# A nanobody against EutQ

The target is ethanolamine utilization protein EutQ, possibly a single domain of it: MTGVTVTKPSYSAAEDRDFGPAKIEHRTAGTALSKLGTYFMVFQEDFYSDPWQLQYEESIFVIKGQLRIREGDKVTVGDPGDLVVLPKGVIVEYGGDIGTEVVLSITPVNWRDEI

The starting nanobody, numbered sequentially like the target: EVQLVESGGGLVQPGGSLRLSCAASGSISGVLSKAWYRQAPGKGRELVAGIYIGDILYYADSVKGRFTISRDNAKNTLYLQMNSLRPEDTAVYYCAFRLLSKTGLMGKQYWGQGTLVTVSS

Predicted complex (target, then binder):
């Protein structure tokens, strides 16, 4: 696939949901992007994910609700309009109010090939 | 496929110590993290301690200073040394390895069967 394209929300059942409290969609899957991956998330439960050590750099834009990123005993809060940035190597748990929606981007999206 | 088998659980008095072991076998490739979780009756499973890429260690606040996670790569074994045990540490303890997954954004978590730790006088 080449050129400028548009992807639309689908949230298909075939997508991996091993993210704990949130439904997640890889919105750039099947596009011409090779390094940048963009995902949309909707929080459906009121608990934190398991700790995850980032294998990539990540930014999260908060569309609505409230995002909470827990690092040990420290919680970073993102309100609508905020951009939360997560460097590679941090160990975080993802949380948010039920109904919170975010868009996040990671690089490199092909991180599995590099480790 | 990976299989995890915990051992070392048992009954111990408050203030006592136990050492849990987790023997890993099978195809152990692409390990992202190794961790101990616990689940007390009527509660959700919680992370106790973990070893992450770069040998970065994580401990839950409730166990810091009392528990020590370690590993022996030659034996494919993960350990949890639990000292100064308290009644609230009573739980089934599970070993978990997170491995690379072709489809999962955060990999795939594999679990052992659990080993019971009871702390009471």

However plausible, the structures and binding effects here are computed, not measured.

## The binder loops around target Trp52

Round 1 makes two replacements, L32F and R98I. Binder Leu32 and Arg98 both rest against target Trp52, and Arg98 forms a salt bridge with target Asp50. The predicted outcome for binding is a decline. The variant has no reliable placement, and the starting design remains the reference. Isoleucine cannot form the salt bridge, but either replacement could be responsible.

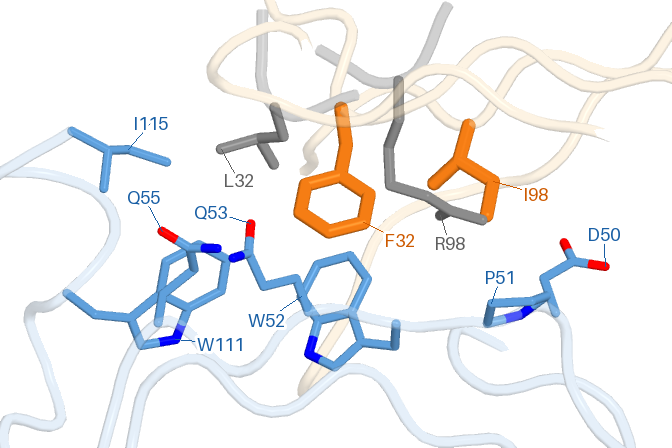
L32F and R98I near target Asp50 and Trp52, with old side chains gray, new ones orange and target residues blue. Throughout, dashed lines are the polar contacts of just the one model drawn; the text follows the consensus of the predictions, so the two can differ.

Round 2 combines Y58R, M106L and G107F. Binder Met106 contacts target Phe19, Trp52 and Tyr94, while binder Tyr58 grazes target Gly72, and Gly107 grazes target Asp18 and Trp52. The computed call: binding is down. With no dependable pose, the cause stays open.

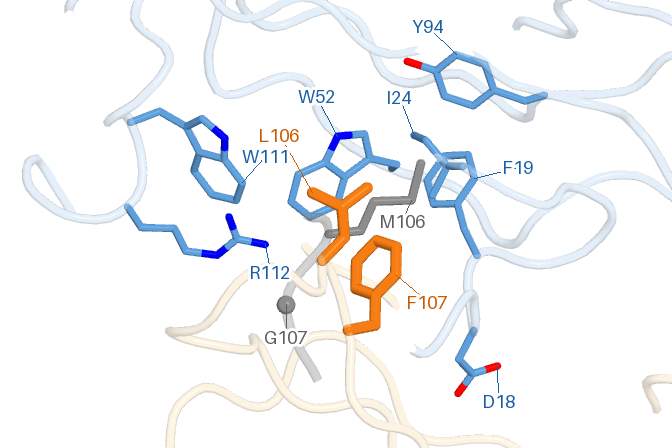
M106L and G107F near target Phe19, Trp52 and Tyr94.

Round 3 tries Y52K, S101N and L105V. Binder Tyr52 lies against target Gln53 and Ile91, and Leu105 against target Tyr39. Binder Ser101 and Leu105 make backbone hydrogen bonds to target Arg112. The variant is predicted to perform worse than the reference. Its position is uncertain, and the three effects cannot be separated.

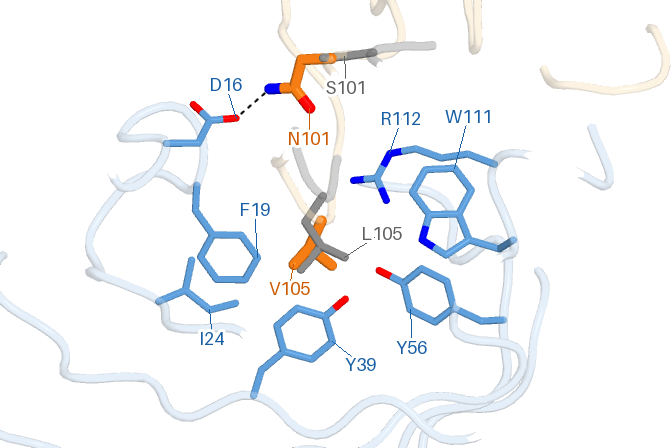
S101N and L105V near target Tyr39 and Arg112.

Round 4 tests Y52V alone, replacing the binder ring beside target Gln53 and Ile91. This is expected to weaken binding. No trustworthy complex emerges; valine may be too short to cover the same surface.

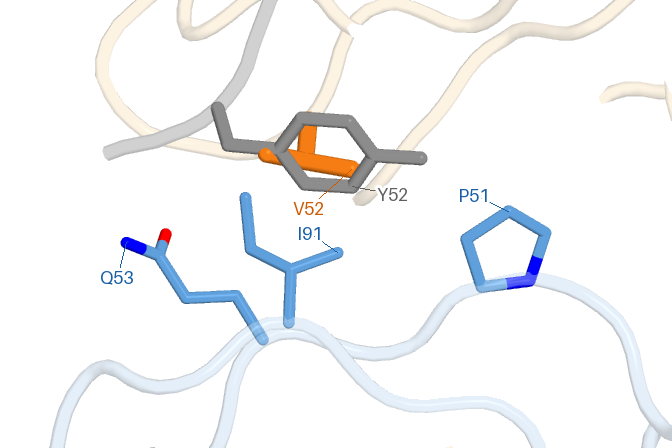
Y52V beside target Pro51, Gln53 and Ile91.

Round 5 introduces L32A at a binder leucine that leans on target Trp52. The modelled result is a decline in binding. The pose is unresolved, but trimming to a methyl group plausibly removes useful hydrophobic contact.

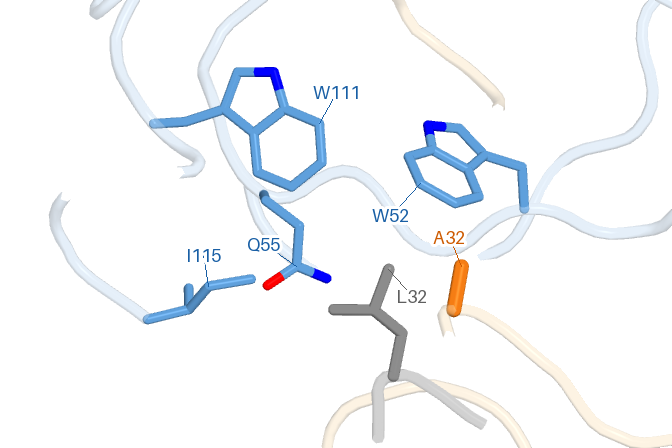
L32A near target Trp52, Gln55 and Trp111.

Round 6 revisits binder Tyr52, the neighbor of target Gln53 and Ile91, with Y52I. Predicted binding is down, again without a secure placement. Isoleucine is larger than valine and quite hydrophobic, so the site may need a flat ring.

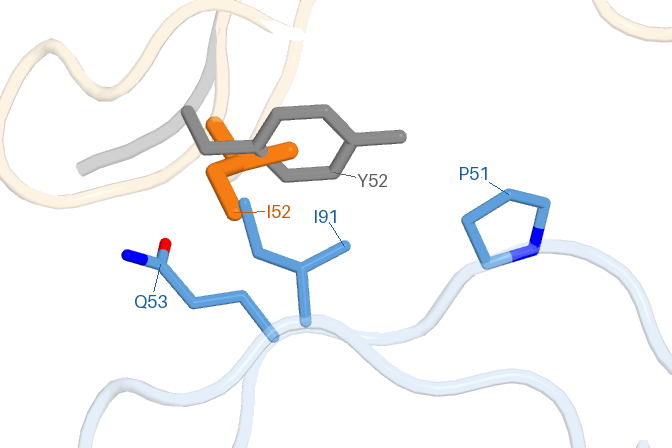
Y52I, laid onto the earlier design's pose, beside target Pro51, Gln53 and Ile91.

Round 7 pairs I56T with G107A. Binder Ile56 only brushes target Gln53 and Ile91, as Gly107 does target Asp18 and Trp52. The variant falls below the reference in the prediction and cannot be placed reliably. Such faint contacts do not explain the loss.

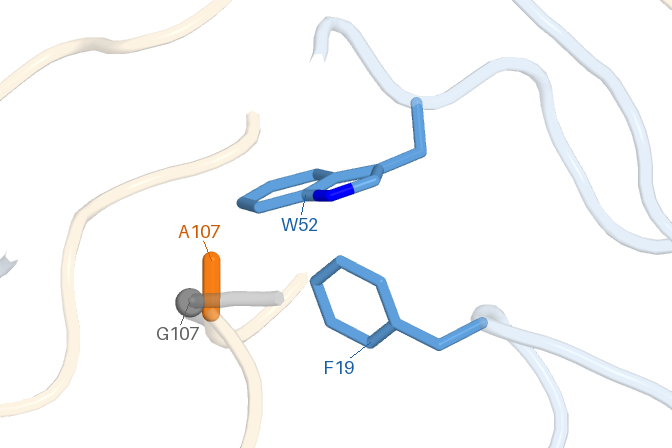
G107A near target Phe19 and Trp52.

Round 8 brings R98Y, S101W and L105Q. Binder Arg98 meets target Asp50 and Trp52, Leu105 meets target Tyr39, and Ser101 and Leu105 hold target Arg112 through backbone hydrogen bonds. The set is expected to weaken binding, and its pose is uncertain. Lost charge, added bulk or reduced hydrophobicity could each contribute. Nothing from these rounds is carried forward.

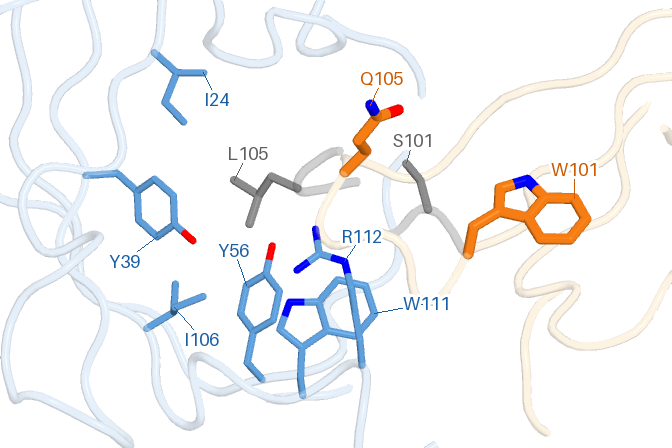
S101W and L105Q, laid onto the earlier design's pose, near target Tyr39, Trp111 and Arg112.

## Around target Gln55, Arg112 and Ile115

Round 9 makes the replacement I53R, where binder Ile53 has a backbone hydrogen bond to target Gln53. The predicted outcome is an improvement, and this becomes the reference. Arginine keeps that bond, adds one to target Gln55 and reaches target Ile115. Its length and polar tip probably outweigh the loss of binder Leu105's backbone bond to target Arg112.

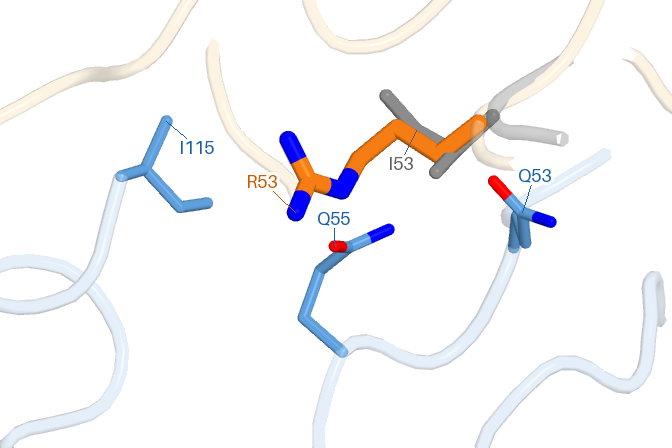
I53R with target Gln53, Gln55 and Ile115.

Round 10 combines R53H and R98G. Binder Arg53 engages target Gln53, Gln55 and Ile115. In this reference's model, binder Arg98 touches target Trp52 and pairs with target Asp18. The computed call: binding is down, so both arginines stay. Histidine keeps only the backbone bond, and glycine makes no lasting contact. New contacts elsewhere, including binder Gln109 with target Asp50, apparently do not compensate.

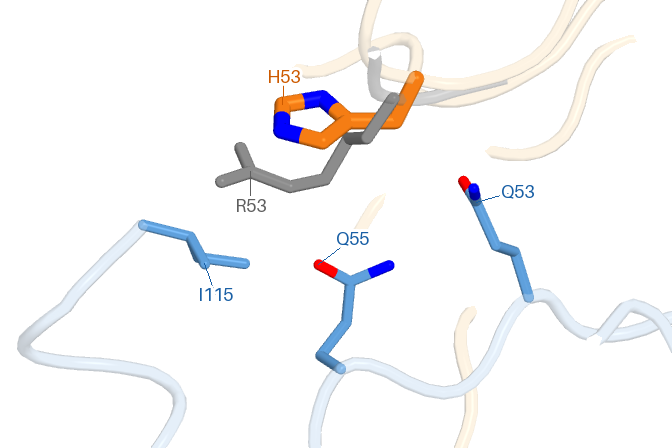
R53H with target Gln53, Gln55 and Ile115.

Round 11 tries L100I and G104S. Binder Leu100 sits against target Trp111, Arg112 and Ile115, and Gly104 makes a backbone hydrogen bond to target Arg112. The variant is predicted to outperform the reference and replaces it. Isoleucine keeps the same partners, while serine retains the backbone bond and adds a hydrogen bond to target Glu15. A hydroxyl suits that acidic patch, though neither replacement is tested alone.

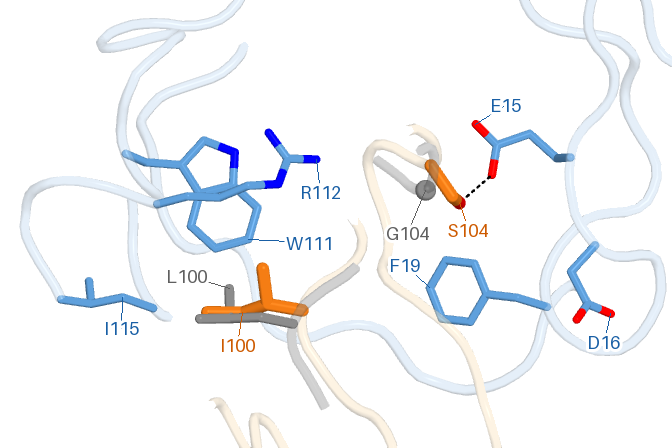
L100I and G104S near target Glu15, Asp16, Trp111 and Arg112.

## The Pro51 strand edge and neighboring target aromatics

Round 12 combines Y52F, I56V and Y58L. Binder Tyr52 contacts target Gln53 and Ile91, Ile56 skims both, and Tyr58 has no steady partner. The set is expected to improve binding greatly and becomes the reference. Phe52 keeps tyrosine's partners and adds target Pro51, while Val56 and Leu58 make only glancing contact.

Binder Tyr37 also reaches target Pro51, Arg98 bonds to that proline's backbone instead of pairing with target Asp50, and Ser104 bonds to target Asp16. The binder may be seated more snugly, but the credit belongs to the three replacements together.

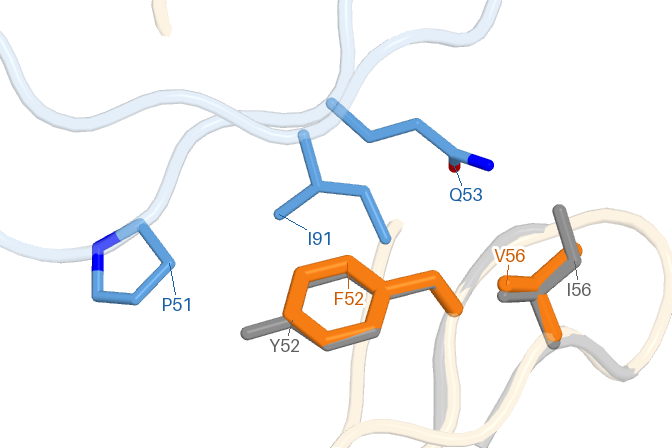
Y52F and I56V beside target Pro51, Gln53 and Ile91.

Round 13 introduces M106W, where binder Met106 nestles among target Phe19, Trp52 and Tyr94. The predicted outcome is essentially no change, and methionine stays. Tryptophan retains these partners and adds target Ser49, suggesting room for bulk but little reward for it.

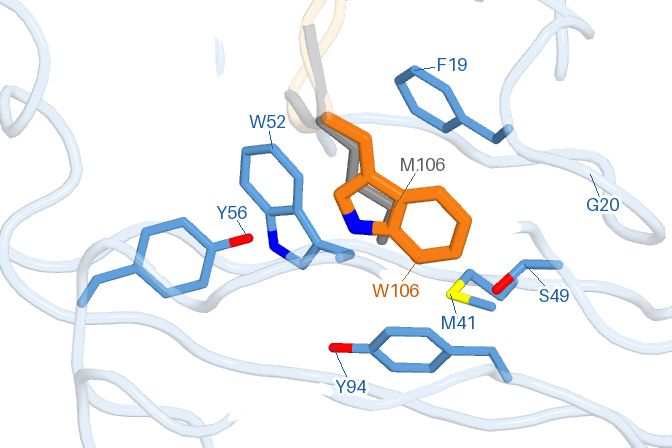
M106W among target Phe19, Ser49, Trp52 and Tyr94.

Round 14 tries R53I, R98Q and Q109L. Binder Arg53 contacts target Gln53 and Ile115, Arg98 bonds to the target Pro51 backbone and touches target Trp52, and Gln109 bonds to target Asp50. Predicted binding is down, and the reference holds. Ile53 loses Ile115, Gln98 keeps only Trp52, and Leu109 touches Asp50 without a hydrogen bond. The lost polar bonds and shorter reach may share the blame.

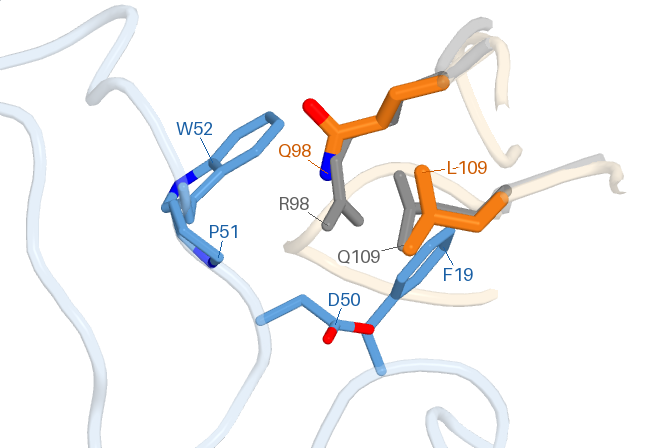
R98Q and Q109L near target Asp50, Pro51 and Trp52.

Round 15 pairs R98F with M106F. Binder Arg98 engages target Pro51 and Trp52, while Met106 meets target Phe19, Trp52 and Tyr94. The variant is modelled as far worse than the reference and is dropped. Phe106 keeps methionine's partners and adds target Arg17, but Phe98 trades both of arginine's for target Phe19. Binder Tyr37 also loses target Pro51, and Ser104 loses target Asp16. Since position 106 tolerates tryptophan, R98F is the likelier cause, though it is not isolated.

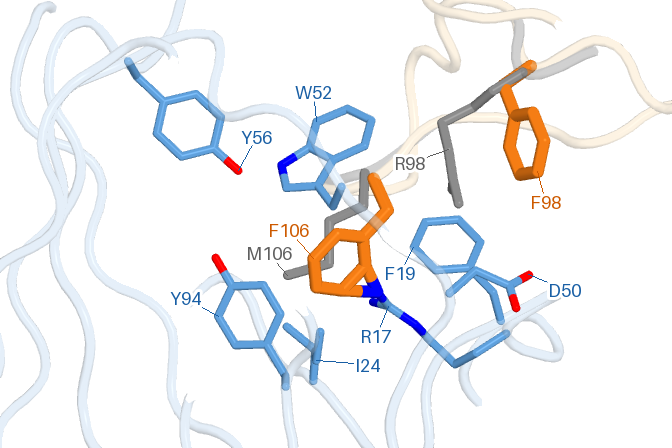
R98F and M106F near target Arg17, Phe19, Trp52 and Tyr94.

Round 16 tests F52N, replacing the binder ring that covers target Pro51, Gln53 and Ile91. This is expected to weaken binding sharply, so phenylalanine stays. Asparagine retains only Gln53, and binder Tyr37 and Arg98 both lose target Pro51, although Leu105 regains its backbone bond to target Arg112. Together with the valine and isoleucine results, this suggests that an aromatic ring supports the surrounding interface.

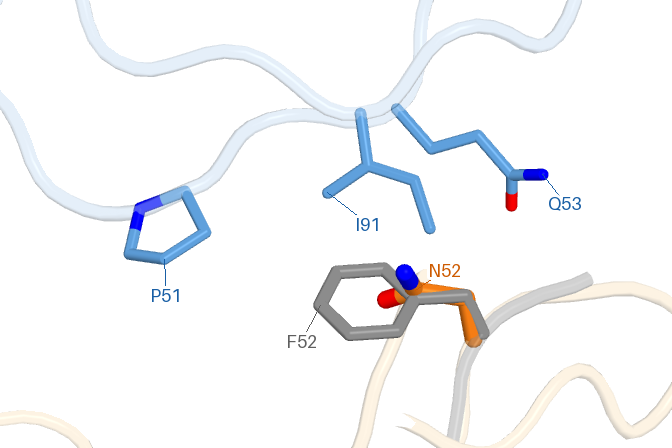
F52N beside target Pro51, Gln53 and Ile91.

## What the target wants

The best design comes from round 12 and carries Y52F, I53R, I56V, Y58L, L100I and G104S. It has a confidently modelled interface and is predicted to bind far better than the start.

Its sequence: EVQLVESGGGLVQPGGSLRLSCAASGSISGVLSKAWYRQAPGKGRELVAGIFRGDVLLYADSVKGRFTISRDNAKNTLYLQMNSLRPEDTAVYYCAFRLISKTSLMGKQYWGQGTLVTVSS

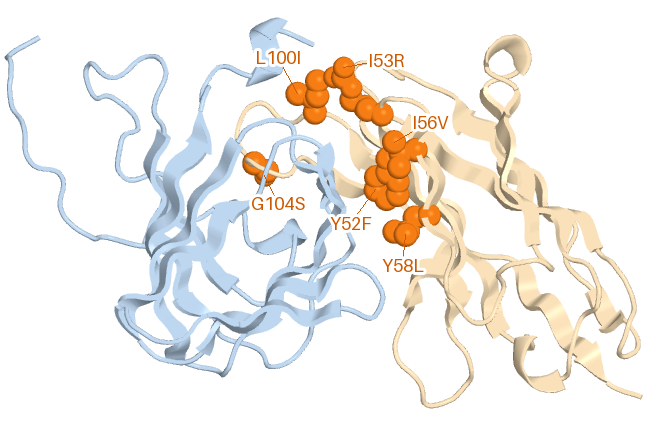
The final complex, with the target pale blue, the binder pale orange and side chains that differ from the start as orange spheres.

The predictions favor an aromatic ring at binder position 52, over target Pro51, Gln53 and Ile91, and a long arginine at 53, reaching target Ile115. They favor keeping binder Leu32 and Arg98 against target Trp52, although Arg98 is only ever replaced alongside other residues.

In the favored design, binder Ile100 covers target Trp111, Arg112 and Ile115, and Leu105 meets target Tyr39 and Tyr56. Methionine or tryptophan at binder position 106 suits the target's aromatic cluster. Binder Ser104 and Gln109 offer hydrogen bonds to target Asp16 and Asp50, while Ser101 and Ser104 hold target Arg112 through backbone bonds.

The predictions argue against aliphatic or small polar residues at binder position 52, against alanine at 32 and, less directly, against giving up Arg98. Extra bulk at 106 brings no predicted gain.